Biochemist: Which surface of the target, an ANTAR domain-containing protein from Mycobacteriaceae, does this 87-residue minibinder cover?

The target sequence is MISALTPSAEGCAAGVRALDRAEGILVGLRRCRVESAFDEIIGVSQQHVLPVLRVARALVELAEGRAPSDLDAAEVARRHWGDLLPATTTS

The starting binder is QKIKEIIKELKNIKKAKKAKKVIYYLLKKVLETILEASDESSWEDFYVIKYEADPDGSRTLYVKIGGIIIIIWVDPNGNLFVQVIEQ

Predicted complex (target, then binder):
Amino acid sequence: MISALTPSAEGCAAGVRALDRAEGILVGLRRCRVESAFDEIIGVSQQHVLPVLRVARALVELAEGRAPSDLDAAEVARRHWGDLLPATTTS
Amino acid sequence: QKIKEIIKELKNIKKAKKAKKVIYYLLKKVLETILEASDESSWEDFYVIKYEADPDGSRTLYVKIGGIIIIIWVDPNGNLFVQVIEQ
Repeated sequence: MISALTPSAEGCAAGVRALDRAEGILVGLRRCRVESAFDEIIGVSQQHVLPVLRVARALVELAEGRAPSDLDAAEVARRHWGDLLPATTTS
Repeated sequence: QKIKEIIKELKNIKKAKKAKKVIYYLLKKVLETILEASDESSWEDFYVIKYEADPDGSRTLYVKIGGIIIIIWVDPNGNLFVQVIEQ
């Protein structure tokens, strides 16, 4: 399907994809149901008063090992999910 | 104007009632609809004001997108209730 002509696709589509990806990451890491992963992401964002999609993106970036785009969300993601990720040779 | 579009799309989702296990998918579809109906700059202001996941399977979600507050409640039978507050 052709989707190249969606002018605002980056904002809306990127947000929806980030949430879906974050849910999938947690399902893989926790071996939980997708609805539980959703509940957890929402709860973390509520607890720390951060936008849901920034928290979701931070989890995706953390799992990919990429530089964080939002430092507050990245710290929250690391605190909640950092110990679930494969260990590196350094701490 | 945006509120009317959101309400119309949410009403279409309301018809898709199913067993208790669809509560997650219904709530997720509602959020996707809200994000698609909002302008690009407001999606980064998507905050959860309150989220309750009750033992009976029902979910209540209060979200803020820009200046709009949306209250979404899905009961154990999959009935959807939506209230939109424009400020």

Structural biologist: It covers a largely helical surface, where the target's Phe38, Ile42, Val52 and Leu53 offer hydrophobic contacts, bordered by acidic Asp20, Glu23 and Asp39 and basic Arg54. All structures and binding effects here are computed predictions, not experimental measurements.

Biochemist: Does the binder mutation L35R make the association less stable?

Structural biologist: Yes, it is predicted to be less stable, with no reliable pose. The binder's loop residue Leu35 rests against the target's Cys12, Val16 and Leu53, a nonpolar patch that probably accommodates a charge poorly.

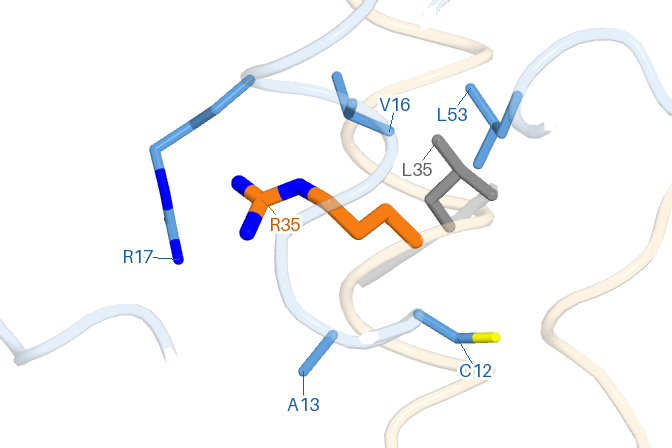
L35R near the target's Cys12, Val16 and Leu53, with the old side chain gray, the new one orange and target residues blue. The close-ups each come from a single predicted structure, whose polar contacts are dashed; the discussion ignores those that don't recur across predictions.

Biochemist: Does binding get worse or better with L27V, F46Y and V48I?

Structural biologist: Much worse, the prediction says. Binder Leu27 normally touches the target's Phe38, while binder Phe46 and Val48 flank the target's Val52. Reshaping these hydrophobic contacts leaves no dependable pose, so I cannot single out a cause.

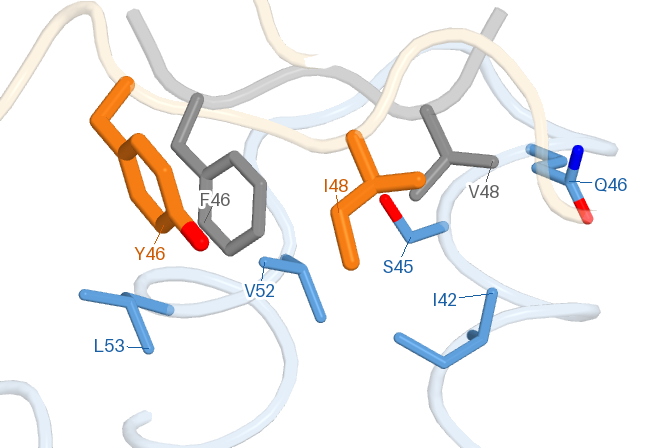
V48I and F46Y beside the target's Ile42, Gln46, Val52 and Leu53.

Biochemist: Is the combination of E44D, F46M and Y47K favourable?

Structural biologist: No, it is computed to be highly unfavourable, and the binder's placement becomes uncertain. Its Glu44 pairs with the target's Arg54, and its Phe46 and Tyr47 cover the target's stretch from Val49 to Leu53. Removing both rings may cost too much nonpolar contact.

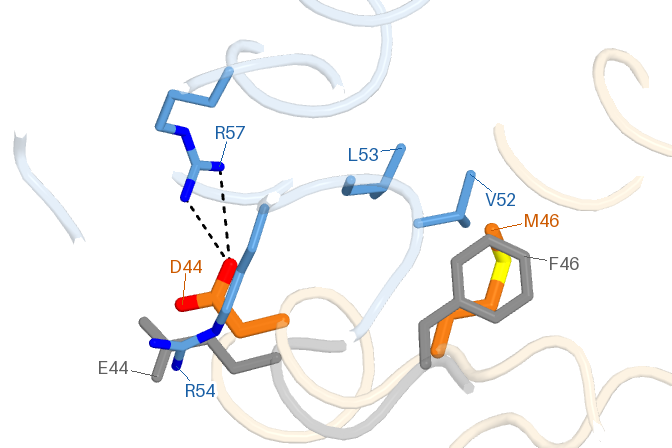
F46M and E44D near the target's Val52, Leu53 and Arg54.

Biochemist: If L31R were made, would binding suffer?

Structural biologist: Yes, predicted binding suffers badly, and no convincing pose emerges. Leu31, on the binder's second helix, lies against the target's Phe38, where arginine would probably bury an unpaired charge.

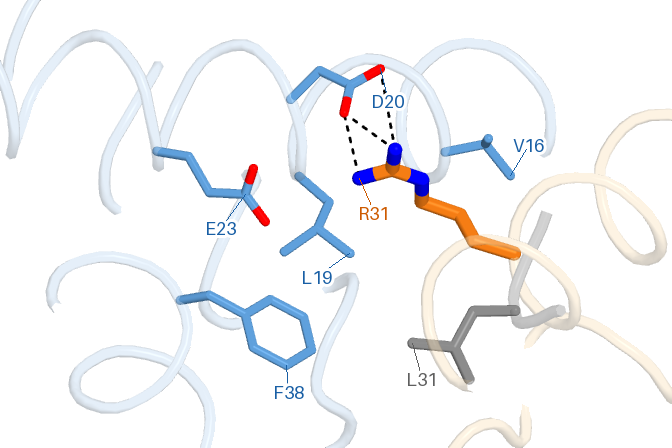
L31R among the target's Val16, Leu19 and Phe38.

Biochemist: Do Y24R, E44D and Y51M together strengthen or weaken binding?

Structural biologist: They are predicted to strengthen it, and this design becomes the parent sequence. At binder position 24, a hydrogen bond to the target's Glu23 becomes a salt bridge, while contact with its Val34 and Phe38 survives. Binder Asp44 keeps the bridge to the target's Arg54, and binder Met51 gives up tyrosine's hydrogen bonds. The new charge pair plausibly helps, but the pose shifts and no mutation is tested alone.

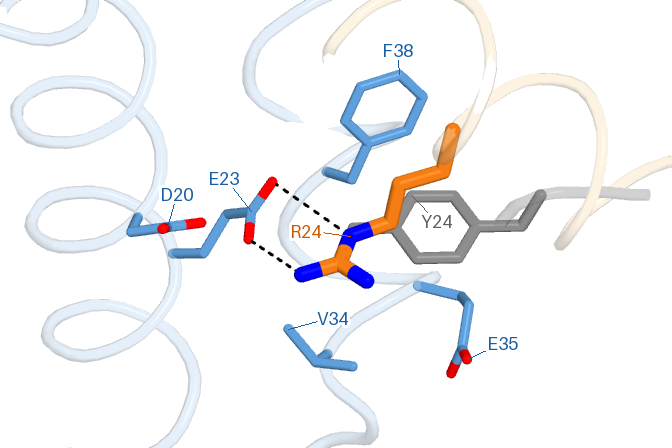
Y24R near the target's Asp20, Glu23 and Phe38, with the old binder superposed on the new pose.

Biochemist: Does F46L show enhanced affinity over that parent sequence?

Structural biologist: No, predicted affinity is diminished. Binder Phe46 now only grazes the target, and leucine restores a backbone hydrogen bond to the target's Val52. However, binder Glu40 loses its links to the target's Arg54 and Arg57, which may outweigh that gain.

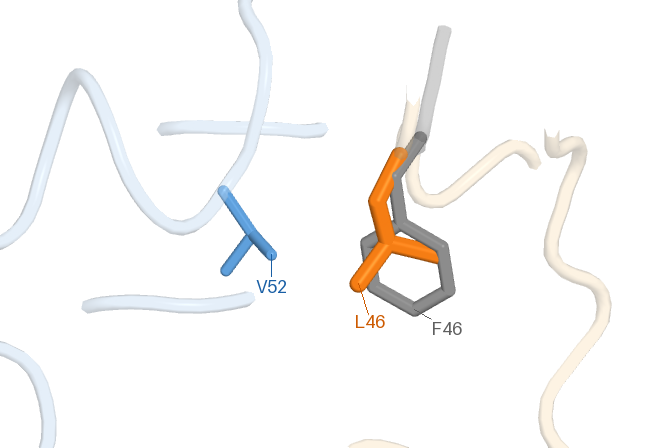
F46L beside the target's Val52.

Biochemist: Do E32D, W43E and V48I make the association less stable?

Structural biologist: Yes, far less stable in the model, with no trustworthy pose. Binder Glu32 and Val48 touch the target's Val16 and Ile42, respectively. The binder's Trp43 spreads across the target's Ala14, Gly15, Ala18, Leu53, Arg54 and Arg57, so losing that broad ring is my main suspect.

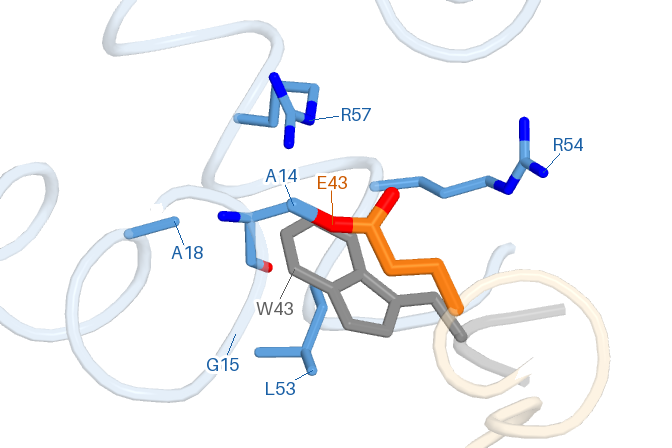
W43E facing the target's Ala14, Gly15, Leu53 and Arg57.

Biochemist: Is binding worse or better with V22T, F46L and I49L?

Structural biologist: Better, according to the prediction, so this is the new parent sequence. Binder Leu46 again hydrogen-bonds to the backbone of the target's Val52, while binder positions 22 and 49 make little or no contact. The pose shifts, bringing the binder's Ile23 and Leu27 against the target's Phe38 and Ile42, respectively. Since F46L alone does worse, its value apparently depends on its companions.

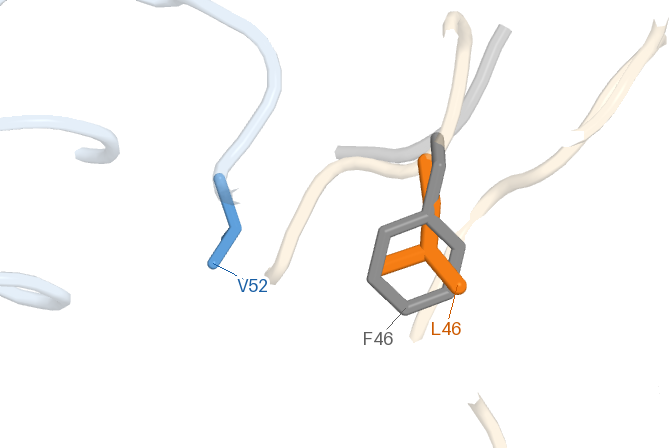
F46L next to the target's Val52.

Biochemist: Would you call L31R, I34L and E86K a favourable set?

Structural biologist: No, it is modelled as very unfavourable, without a credible pose. Binder Leu31 touches the target's Leu53 in the parent sequence, whereas the other two positions make no lasting contact. The earlier result with L31R alone points to the arginine.

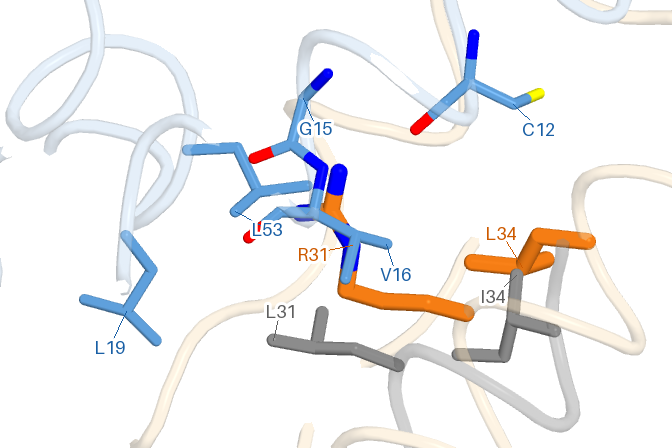
L31R and I34L near the target's Val16, Leu19 and Leu53, with the variant superposed on the earlier pose.

Biochemist: Would binding suffer with I23A, L27I and V48L?

Structural biologist: Yes, it is expected to suffer. Binder Ala23 no longer reaches the target's Phe38, binder Ile27 loses the target's Ile42, and binder Leu48 loses the target's Gln46. Side-chain length and shape seem to matter even among hydrophobic residues.

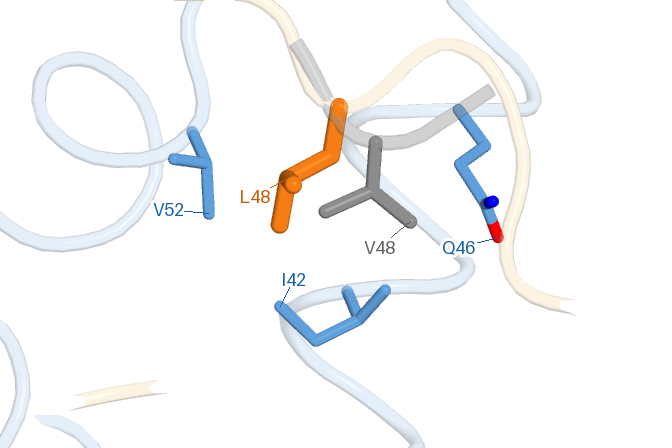
V48L beside the target's Ile42, Gln46 and Val52.

Biochemist: Do R24V, K28V and K50P strengthen or weaken binding?

Structural biologist: They are predicted to weaken it greatly, leaving the pose unresolved. Valines cannot replace the salt bridges that binder Arg24 and Lys28 make at the target's Asp20–Glu23 patch. Proline may also distort the binder's first strand.

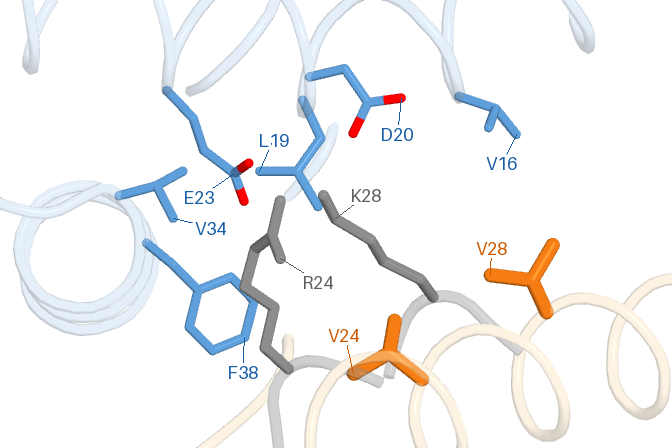
R24V and K28V near the target's Asp20 and Glu23, with the variant superposed on the earlier pose.

Biochemist: Does a design with R24E, L46M and Y47R show enhanced affinity?

Structural biologist: No, computed affinity is sharply diminished. Binder Glu24 faces the target's Glu23, probably turning attraction into repulsion. Binder Met46 keeps its backbone hydrogen bond. Binder Arg47 gains one to the target's Val49 but covers less of that nonpolar loop than tyrosine does.

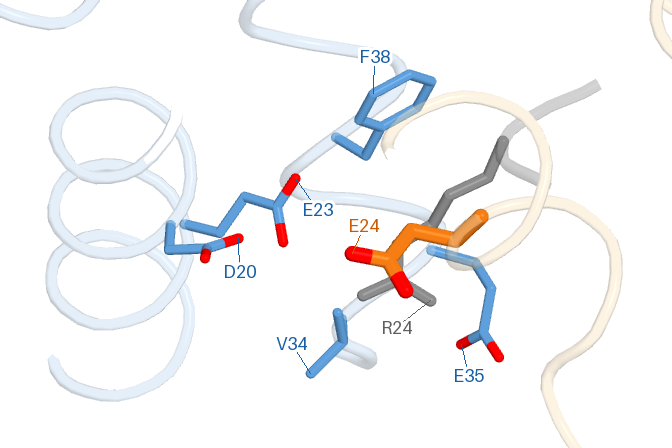
R24E near the target's Asp20, Glu23 and Glu35.

Biochemist: Does L49N make the association less stable?

Structural biologist: No, it is predicted to become more stable, and this design takes over as the parent sequence. Binder Leu49 only brushes the target's Gln46, whereas asparagine settles against it, perhaps suiting a polar neighbour better. As the pose shifts, some hydrophobic contacts go, but binder Arg24 and Glu40 gain salt bridges to the target's Asp20 and Arg57, respectively.

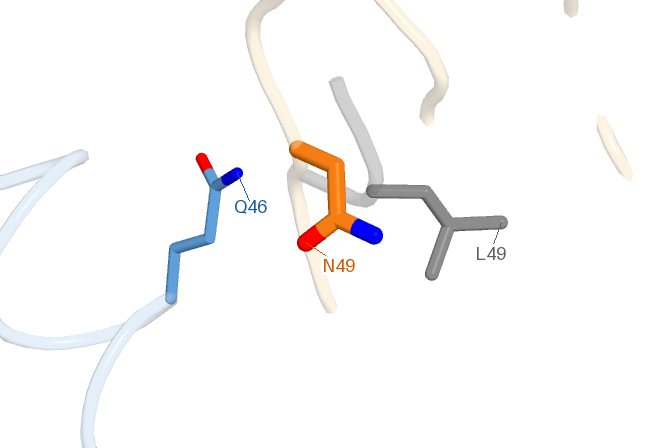
L49N beside the target's Gln46.

Biochemist: Does binding get worse or better with K28G, W43V and L46F?

Structural biologist: Far worse, by prediction, with no well-defined pose. The binder gives up Lys28's salt bridges and Trp43's broad ring, and changes Leu46, which now nestles against the target's Val52 and Leu53. Glycine could also loosen the helix. Any of these might contribute.

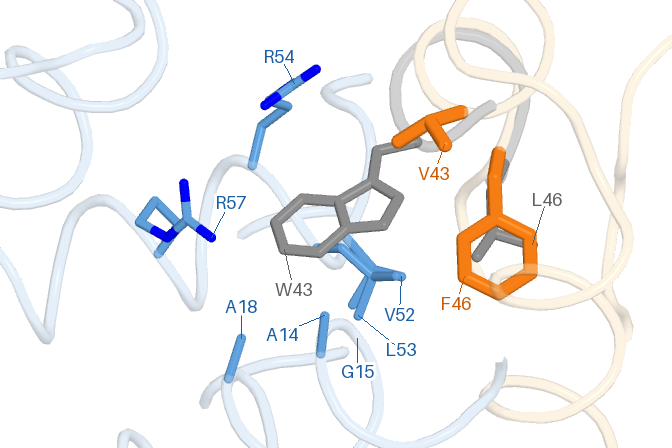
W43V and L46F near the target's Gly15, Val52 and Leu53, with the variant superposed on the earlier pose.

Biochemist: Is I70V a favourable mutation?

Structural biologist: No, it is predicted to be strongly unfavourable. Neither side chain at this position in the binder's third strand holds a contact with the target, yet binder Ile23 and Glu40 lose interactions. The contacts don't reveal why, though altered packing within the binder is possible.

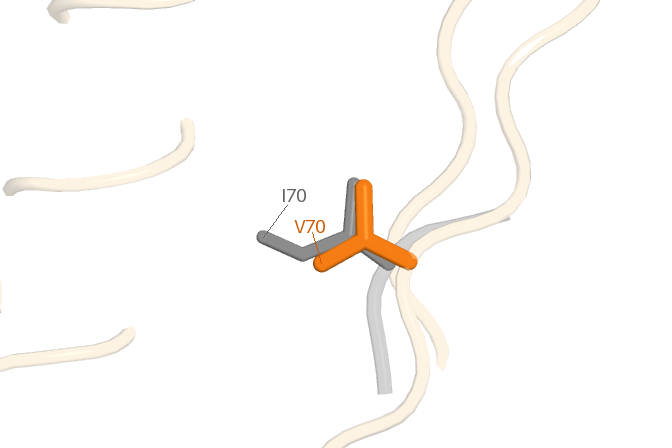
I70V, with no target residue close enough to be drawn.

Biochemist: Would binding suffer with W43E, D44N and V48I?

Structural biologist: Yes, severely in the model. The pose shifts, and binder positions 43 and 44 both leave the target, giving up the ring contacts and the salt bridge to its Arg54. Binder Ile48 keeps valine's partners, so the first two mutations look more responsible.

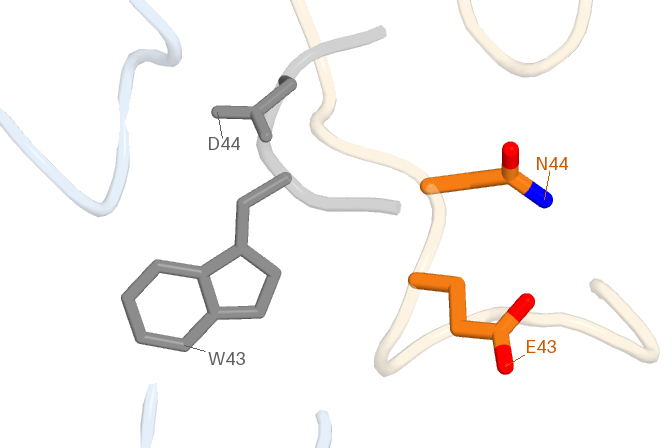
W43E and D44N, with the old binder superposed on the new pose and no target residue close enough to be drawn.

Biochemist: Does S42L strengthen or weaken binding?

Structural biologist: It is predicted to weaken it considerably. Neither residue engages the target, so direct contacts offer no explanation. Leucine may disturb the binder's short third helix, since nearby Glu40 loses its hydrogen bond to the target's Arg54. Binder Arg59 also parts from the target's Asp39.

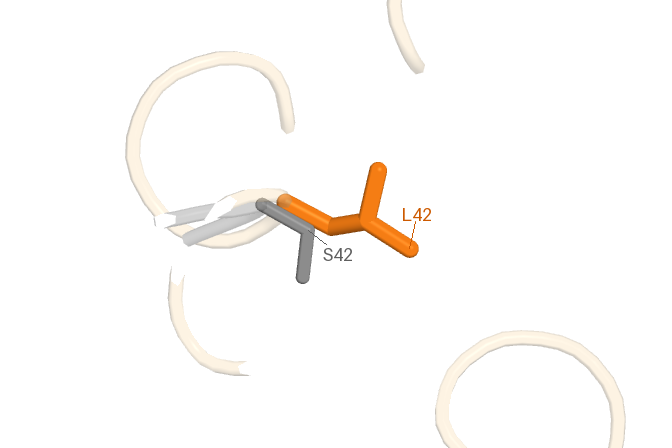
S42L, with no target residue near enough to be shown.

Biochemist: Do E36D, A37E and E40R give enhanced affinity?

Structural biologist: No, expected affinity is much diminished. The binder's loop positions 36 and 37 stay clear of the target. Its Glu40, however, bridges to the target's Arg54 and Arg57, while the replacement arginine sits near the target's Arg17 and Arg57. Repulsion is the likely cost.

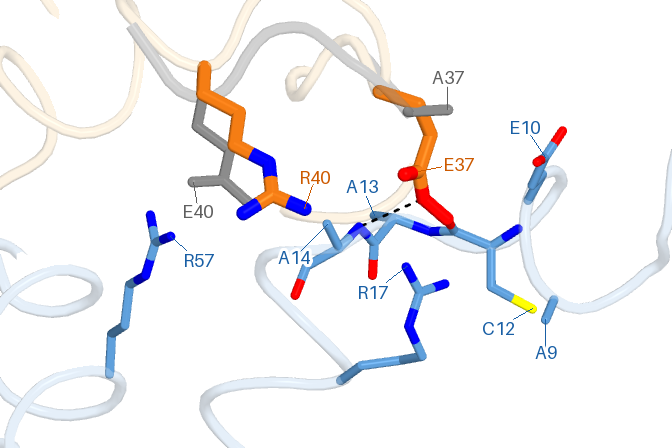
E40R and A37E near the target's Ala13, Arg17 and Arg57.

Biochemist: Do L27V, E32K and A37I make the association less stable?

Structural biologist: Yes, much less stable, as computed. Binder Val27 still meets the target's Phe38, and the other two positions remain marginal. Binder Ile23 slips off that ring and Glu40 loses its hydrogen bond, but the contacts only partly explain so large a drop.

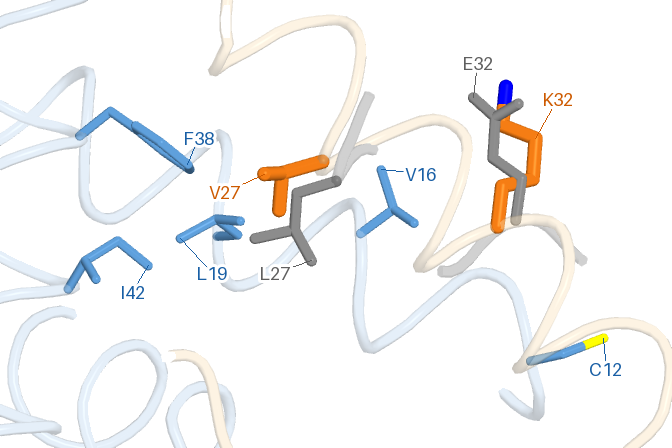
L27V and E32K near the target's Val16, Phe38 and Ile42.

Biochemist: Which design is best overall?

Structural biologist: The one obtained with L49N, which carries V22T, Y24R, E44D, F46L, I49N and Y51M relative to the start. It is predicted to bind far better than the starting binder, with a confidently modelled interface.

Its sequence is QKIKEIIKELKNIKKAKKAKKTIRYLLKKVLETILEASDESSWDDLYVNKMEADPDGSRTLYVKIGGIIIIIWVDPNGNLFVQVIEQ

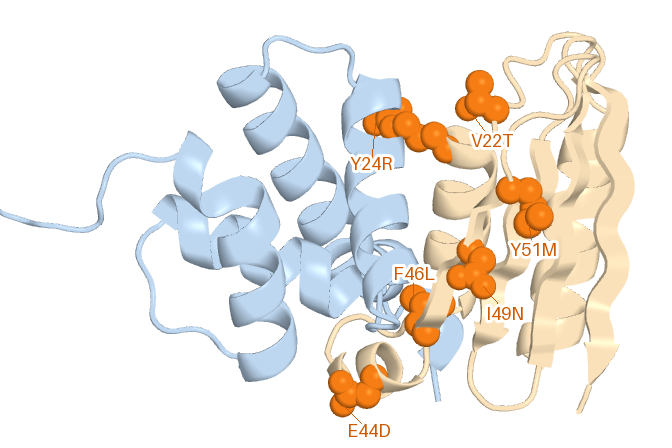
The whole final complex, with the target pale blue, the binder pale orange and side chains that differ from the start as orange spheres.

Biochemist: So what does this target want from a binder?

Structural biologist: The predictions favour a hydrophobic centre with matched charges around it. The binder's Ile23 and Leu27 cover the target's Phe38. Binder Leu35 and the large Trp43 ring cover the target's Gly15 and Leu53. Along the binder's first strand, Leu46, Tyr47 and Val48 supply nonpolar contacts around the target's Val52, with a backbone hydrogen bond from position 46, while polar Asn49 meets the target's Gln46.

The target's Asp20 and Glu23 suit positive residues at binder positions 24 and 28, its Asp39 suits one at 59, and its Arg54 and Arg57 suit acids at 40 and 44. The predictions argue against reversing the charges at 24 or 40, putting arginine at 31 or 35, or replacing Trp43. They also caution against treating positions outside the interface as free to change, since mutating binder Ser42 or Ile70 alone is costly in the models.